User: What surface does this minibinder cover on the NlpC/P60 domain of the lysin from pneumococcal phage Dp-1?

Target: MGVDIEKGVAWMQARKGRVSYSMDFRDGPDSYDCSSSMYYALRSAGASSAGWAVNTEYMHAWLIENGYELISENAPWDAKRGDIFIWGRKGASAGAGGHTGMFIDSDNIIHCNYAYDGISVNDHDERWYYAGQPYYYVYRLT

Starting binder: NITMSDLQGAAHDPEYRERMFEEYPEYFGEFEDEQEFVDFFAEVMEFFRENGGNKNLKKFVGKFKSYMEALLYLFREYKKGEKSPRELLKELIQ

Folding the sequences together gives this model.
Amino acid sequence: MGVDIEKGVAWMQARKGRVSYSMDFRDGPDSYDCSSSMYYALRSAGASSAGWAVNTEYMHAWLIENGYELISENAPWDAKRGDIFIWGRKGASAGAGGHTGMFIDSDNIIHCNYAYDGISVNDHDERWYYAGQPYYYVYRLT
Amino acid sequence: NITMSDLQGAAHDPEYRERMFEEYPEYFGEFEDEQEFVDFFAEVMEFFRENGGNKNLKKFVGKFKSYMEALLYLFREYKKGEKSPRELLKELIQ
């Protein structure tokens, strides 16, 4: 009702390969970080304003306010288009200690990231293994 | 370590700000109160939005170990009372 996943995906797809990664200039239009890209993608899709592009620590509460439900905490799940993952334990995930993105199918995420300097589509589990298998949370729109 | 998004959170969310002031008094304690931080940070970020964006922000922060240290250096220079934050920033990115 409030968030339209396809608009969020479209926002990210339109910027794939066209923006850079920056924790400094994280509010666009030329660069974002992981959480700010999710914020602006979901804002374009109908999510409520938080007043700032939230970081990964604040994503948890903000997603819940916008109709998402925590469906996995560091446990296997069947990934689905629109799922939002957050890497990094609560309290330790802001900045370089955390990461977030959106599944576009059961295997692949679209995310703004340092390794590919911007928005790219990647296999989630490969990225997760390279990152050291961080503790994670998965949110799904209800 | 304190990131740009931590600073933005502290600038825009009162509970985030209170936590940052409590957890990092060695940094945030230099401000007279929370509002002084909010106003100062907003002026600095507006300067970079108006002046060179990413390029100039990188020049500014690149002279320091972190955003917080860069911000505090600028604040301390500002407190000497001779120049506005914008005047100081213009000199630092030249």
């Amino acid at each position: 009702m409030g968030v339209d996943i396809e608009k969020g995906v479209a926002w990210m797809q339109a910027r794939k390969g066209r923006v850079s990664y920056s924790m400094d200039f994280r509010d666009g239009p030329d660069s974002y970080d992981c959480s700010s890209s999710m914020y602006y993608a979901l804002r374009s899709a109908g999510a409520s304003s938080a007043g700032w592009a939230v970081n990964t620590e604040y994503m948890h509460a903000w997603l819940i306010e916008n109709g998402y439900e925590l469906i996995s905490e560091n446990a296997p799940w069947d990934a689905k288009r629109g799922d939002i993952f957050i890497w990094g334990r609560k309290g330790a995930s802001a900045g370089a200690g955390g990461h977030t993105g959106m599944f576009i199918d059961s295997d692949n995420i679209i995310h703004c990231n340092y390794a590919y300097d911007g928005i790219s589509v990647n296999d989630h589990d490969e990225r997760w293994y390279y990152a050291g298998q961080p503790y994670y949370y998965v949110y799904r729109l209800t | 370590n304190i990131t740009m998004s931590d600073l933005q959170g502290a600038a825009h969310d009162p509970e985030y700000r209170e936590r940052m002031f409590e957890e990092y008094p060695e940094y945030f304690g230099e401000f007279e109160d929370e509002q002084e931080f909010v106003d100062f940070f907003a002026e600095v970020m507006e300067f970079f939005r108006e002046n060179g964006g990413n390029k100039n922000l990188k020049k500014f922060v690149g002279k320091f170990k972190s955003y917080m240290e860069a911000l505090l250096y600028l604040f301390r220079e500002y407190k000497k009372g001779e120049k506005s934050p914008r005047e100081l920033l213009k000199e630092l990115i030249q």

Expert: It covers mostly loops, including the target's stretch from Met23 to Asp30 and its Trp52 and Asn55, along with helical residues such as Tyr58. All structures and outcomes here are computed predictions, not laboratory measurements.

User: Each trial is compared with the parent sequence, the best design so far. What happens with G9A, where the binder's Gly9 in helix 1 only grazes target Trp52?

Expert: It comes out far behind in the prediction, with no reliable placement on the target. There may be no room for a methyl group, though the contacts do not establish that.

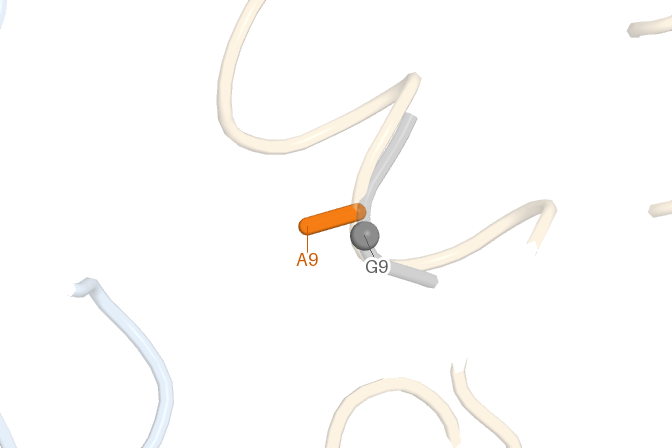
G9A is shown with the old residue gray and the new orange; target residues, otherwise blue, are too distant to draw. Here and below, any dashes link polar atoms that lie close in one sampled model; the text goes by what most predictions agree on, which may be fewer bonds.

User: Binder Gln8 hydrogen-bonds to target Arg26 and Asp27. How does Q8K fare?

Expert: The prediction puts it far behind, and no convincing complex forms. An amide can both donate and accept hydrogen bonds, which probably suits this oppositely charged pair, whereas lysine only donates.

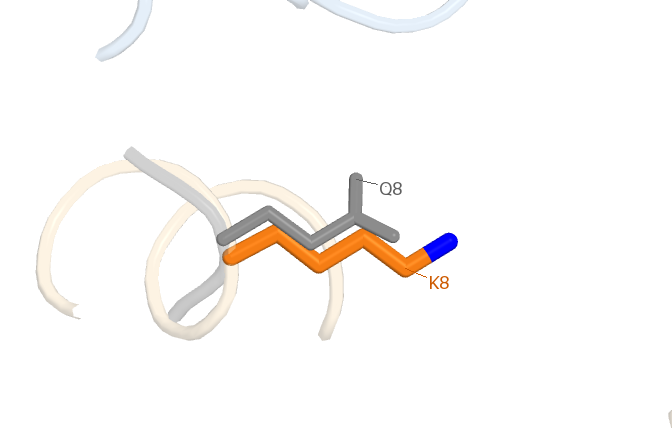
Q8K is shown with no target residue near enough to draw.

User: In binder helix 5, Asn54 rests against target Phe25. What about N54Q?

Expert: This mutation comes out ahead and enters the parent sequence. Glutamine keeps the packing and adds hydrogen bonds to the target's Phe25 backbone and Ser31, presumably because its extra methylene lets the amide reach the loop.

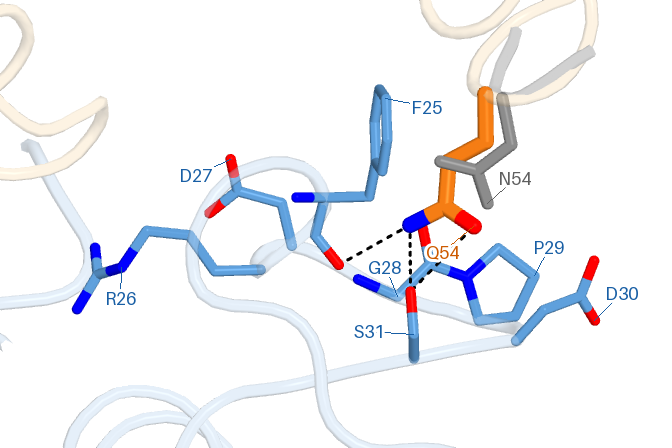
N54Q is shown beside the target loop from Phe25 to Ser31.

User: Binder Lys58, in the same helix, also lies against target Phe25. What does K58W do?

Expert: It falls behind in the prediction. Tryptophan still meets that ring, but helix 1 contacts rearrange: binder Ser5 gains packing with target Asn55, while binder Met4 and Gln8 lose theirs with target Arg26 and Trp52, respectively. The bulky indole may nudge the binder out of position.

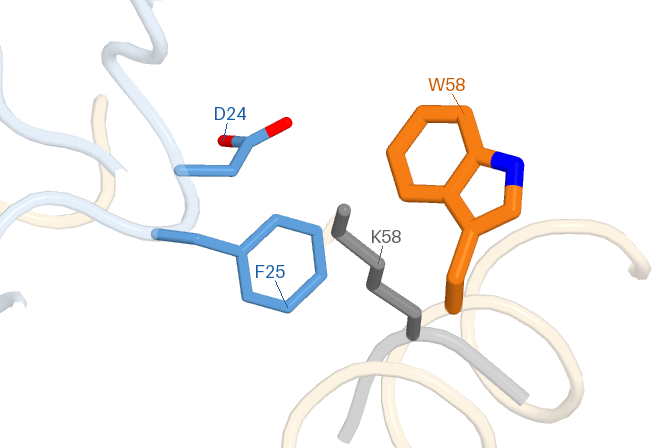
K58W is shown with target Asp24 and Phe25.

User: And Q54E, replacing the binder amide that bonds to the target's Phe25 backbone and Ser31?

Expert: Glutamate comes out behind, so glutamine stays. The new side chain hydrogen-bonds to target Ser31 and the Asp30 backbone, but sits near Asp30's negative charge. Repulsion is a likely cost, and binder Ser5 and Arg19 also lose hydrogen bonds.

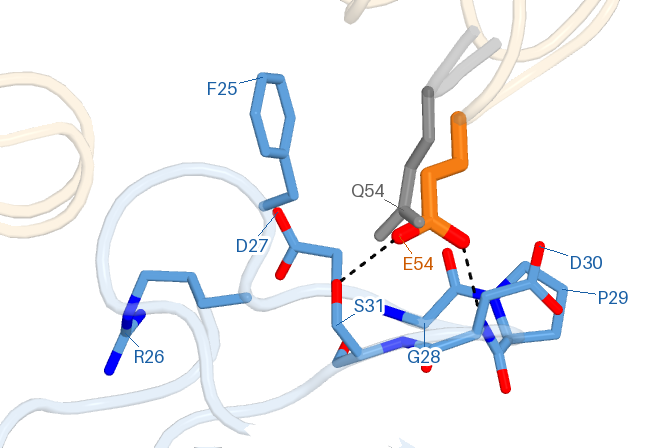
Q54E is shown with target residues including Pro29, Asp30 and Ser31.

User: Binder Ser5, in helix 1, touches target Arg26 and hydrogen-bonds to target Asn55. How does S5D compare?

Expert: It lands far behind the parent sequence, without a dependable predicted arrangement. A carboxylate may be unwelcome in a site that includes the target's Asp33.

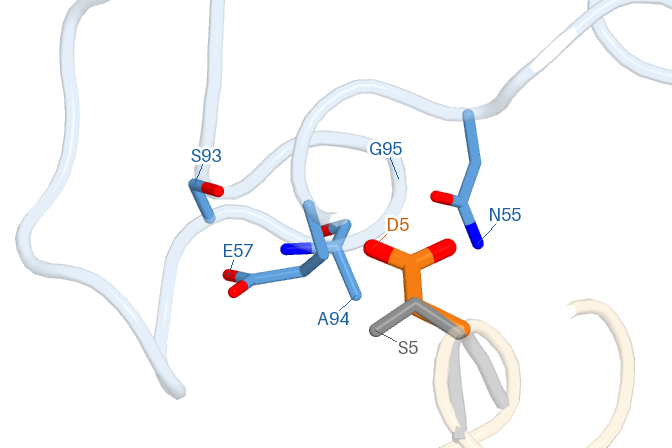
S5D is shown with target Asn55, Glu57 and Ser93 to Gly95.

User: Tyr67, in binder helix 6, makes only marginal contact with target Asp24. What comes of Y67H?

Expert: The two finish about level, and tyrosine is kept. Histidine packs against target Asp24 and Phe25 and bonds to the Asp24 backbone. Those gains may be offset by the hydrogen bonds lost between binder Ser5 and target Asn55, and between binder Arg19 and target Tyr58.

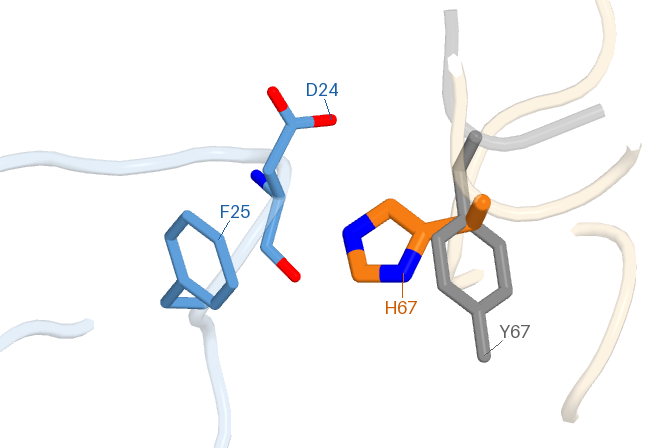
Y67H is shown with target Asp24 and Phe25.

User: What about S5Q with Q54L? Binder Ser5 contacts target Arg26 and Asn55, while binder Gln54 contacts target Phe25 and Ser31.

Expert: The pair comes out ahead in the prediction, and both are carried forward. Binder Gln5 nestles against target Met23, Arg26 and Asn55, hydrogen-bonds to Asp33 and the Gly95 backbone, and pairs its own backbone with that of Met23. Binder Leu54 keeps only the packing against target Phe25. Glutamine's network looks like the source of the gain, but this trial alone cannot separate the mutations.

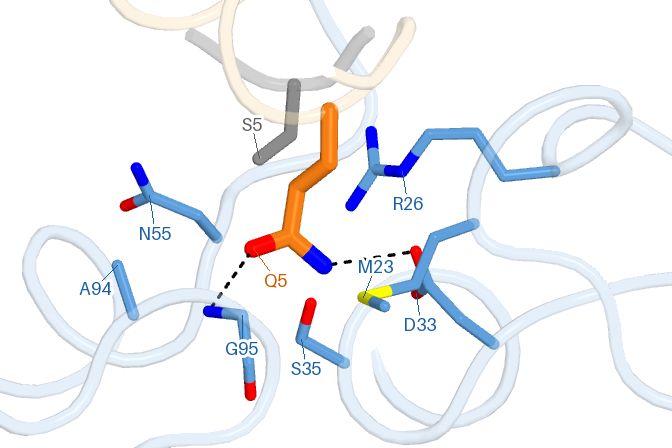
S5Q is shown with target residues including Met23, Arg26, Asp33, Asn55 and Gly95.

User: Q5F puts an aromatic ring where that glutamine bonds to target Asp33 and Gly95. What is the result?

Expert: It drops far behind, and the binder's position becomes uncertain. Phenylalanine cannot form the amide's hydrogen bonds and is probably too bulky and nonpolar for this site.

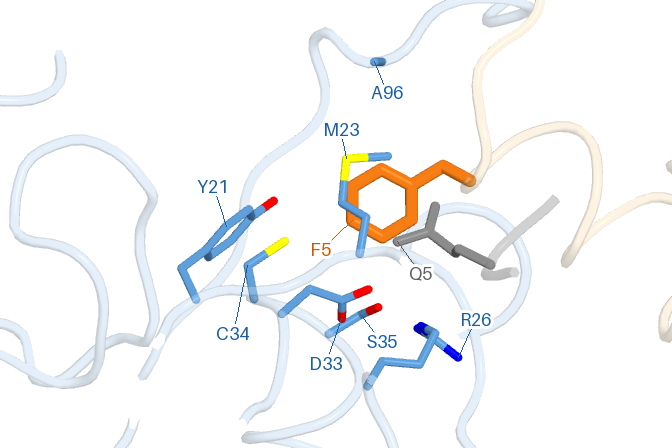
Q5F is shown with target residues including Tyr21, Met23, Arg26 and Asp33.

User: Binder Met4 packs against target Asp24 and bonds to it through its own backbone; binder Lys90, in helix 7, has no consistent target contact. How do M4L and K90R fare together?

Expert: They come out far behind, with no trustworthy docking. Branched leucine may fit less well than flexible methionine. That mutation is the likelier cause because it lies at the interface, but neither is tested alone.

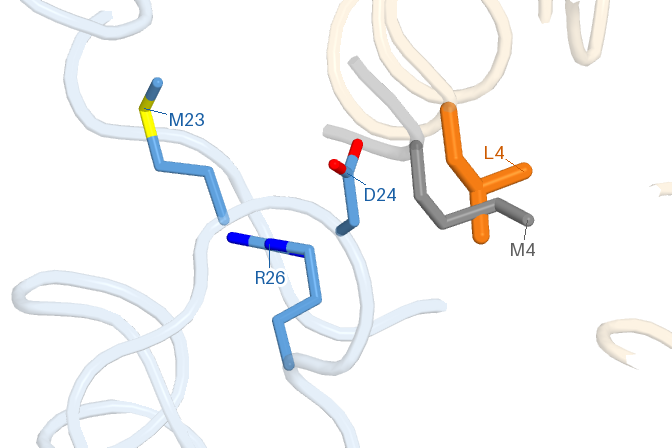
M4L is shown with target Met23, Asp24 and Arg26.

User: What about Q8I with K58W? Binder Gln8 bonds to target Arg26 and Asp27 and leans on Trp52, while binder Lys58 touches target Phe25.

Expert: The prediction places this combination far behind and settles on no clear complex. Isoleucine removes the amide's hydrogen bonds, a plausible cost, but K58W is unfavorable by itself in an earlier parent sequence, so the blame cannot be divided.

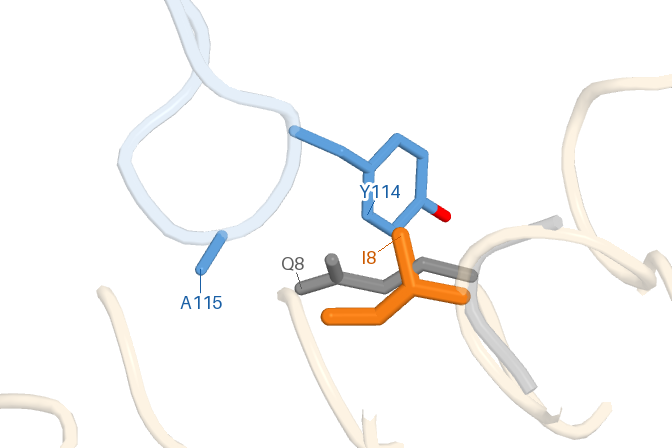
Q8I is shown with target Tyr114 and Ala115.

User: Binder Leu54 sits against target Phe25. What if L54Q restores glutamine?

Expert: It is roughly a tie, so leucine remains. Glutamine keeps the packing and hydrogen-bonds to target Asp30, Ser31 and the backbones of Asp27 and Gly28, while salt bridges appear elsewhere. These polar contacts may only repay the cost of shedding water. The tie also suggests that Q54L contributes little to the earlier paired gain.

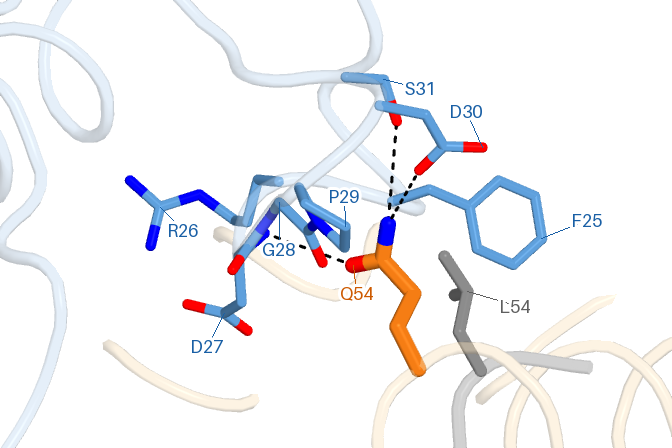
L54Q is shown beside the target loop from Phe25 to Ser31.

User: And Q5S, restoring serine where binder Gln5 reaches target Met23, Arg26, Asp33, Asn55 and Gly95?

Expert: Serine comes out behind in the prediction. It retains only target Arg26 and Asn55 as partners, the binder shifts, and its Met4 loses the backbone bond to target Asp24. This isolates the benefit of binder Gln5, whose reach probably anchors the start of helix 1.

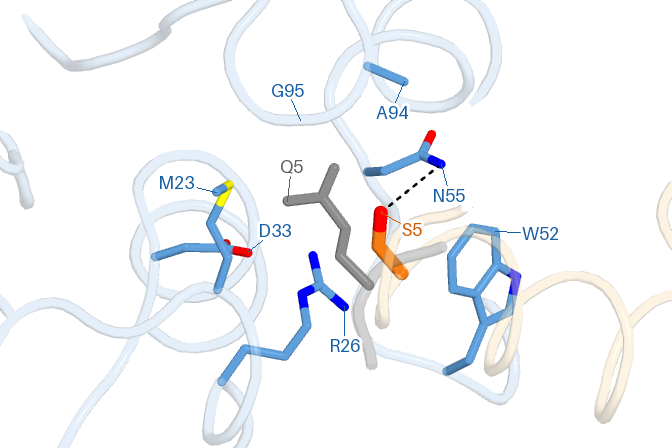
Q5S is shown with target residues including Met23, Arg26, Asp33 and Asn55.

User: In the current parent sequence, Tyr67 packs against target Asp24 and Phe25. What does Y67I do?

Expert: It comes out far ahead and becomes the parent sequence. Isoleucine itself only brushes target Asp24, but binder Leu57 and Val61 now pack against target Phe25. Removing the large ring plausibly lets helix 5 close in on that phenylalanine.

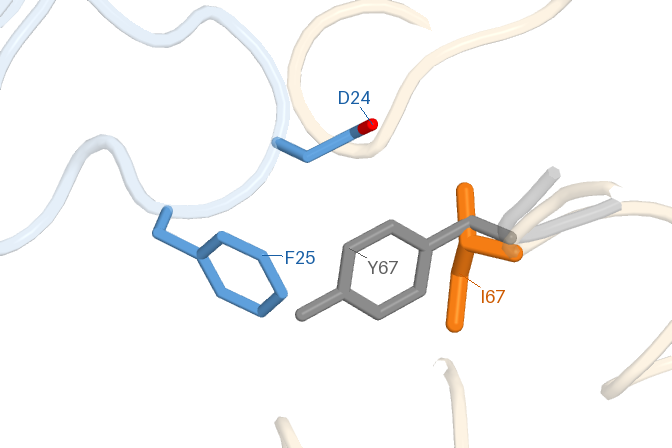
Y67I is shown with target Asp24 and Phe25.

User: Binder Tyr16, in helix 2, rests on target Ala94, and binder Ile67 skims target Asp24. How does Y16N with I67R compare?

Expert: Together they fall far behind in the prediction. Binder Asn16 hydrogen-bonds to target Asn55, and binder Arg67 forms a salt bridge with target Asp24 while touching Phe25. However, the packing against target Ala94 disappears, and binder Arg19 lets go of target Gly91. Lost aromatic packing or renewed crowding near target Phe25 could be responsible; this trial cannot say which.

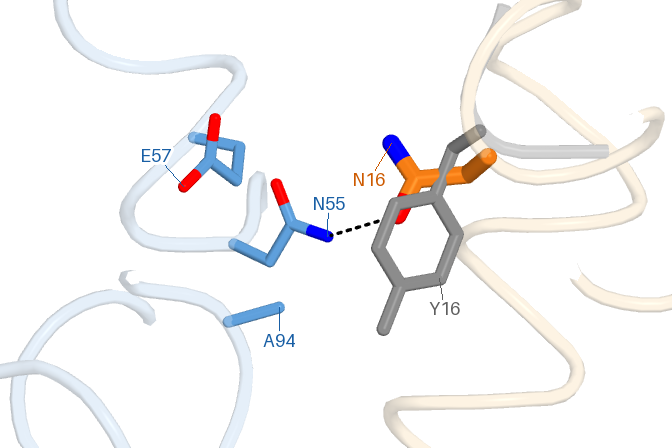
Y16N is shown with target Asn55, Glu57 and Ala94.

User: Which design is best overall?

Expert: The one carrying S5Q, N54L and Y67I. It comes out far ahead of the starting binder, with a confidently predicted interface.

Final binder: NITMQDLQGAAHDPEYRERMFEEYPEYFGEFEDEQEFVDFFAEVMEFFRENGGLKNLKKFVGKFKSIMEALLYLFREYKKGEKSPRELLKELIQ

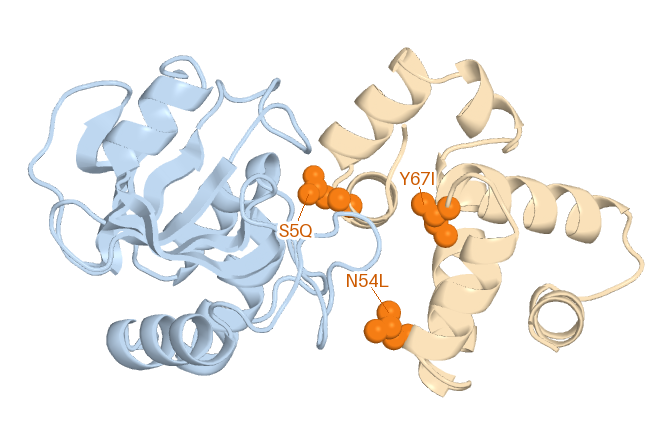
The whole final complex is shown with the target pale blue, the binder pale orange and side chains that differ from the start as orange spheres.

User: What does this target want from a binder?

Expert: The predictions favor a polar anchor on helix 1. Glutamine at binder position 5 reaches target Asp33 and the Gly95 backbone, and glutamine at position 8 engages target Arg26 and Asp27. They also favor keeping binder Gly9 and, less certainly, Met4 and Tyr16, which pack against target Asp24 and Ala94, respectively.

The other favored feature is a largely nonpolar cradle for target Phe25, formed by binder Leu54, Leu57, Lys58 and Val61. Glutamine serves about as well as leucine at binder position 54, and compact isoleucine is preferred at 67.

On the binder, the predictions argue against aspartate or phenylalanine at 5, lysine at 8, alanine at 9, glutamate at 54 and tryptophan at 58. Extra hydrogen bonds and salt bridges do not reliably improve predicted binding, so each mutation is best judged by its effect on the whole interface.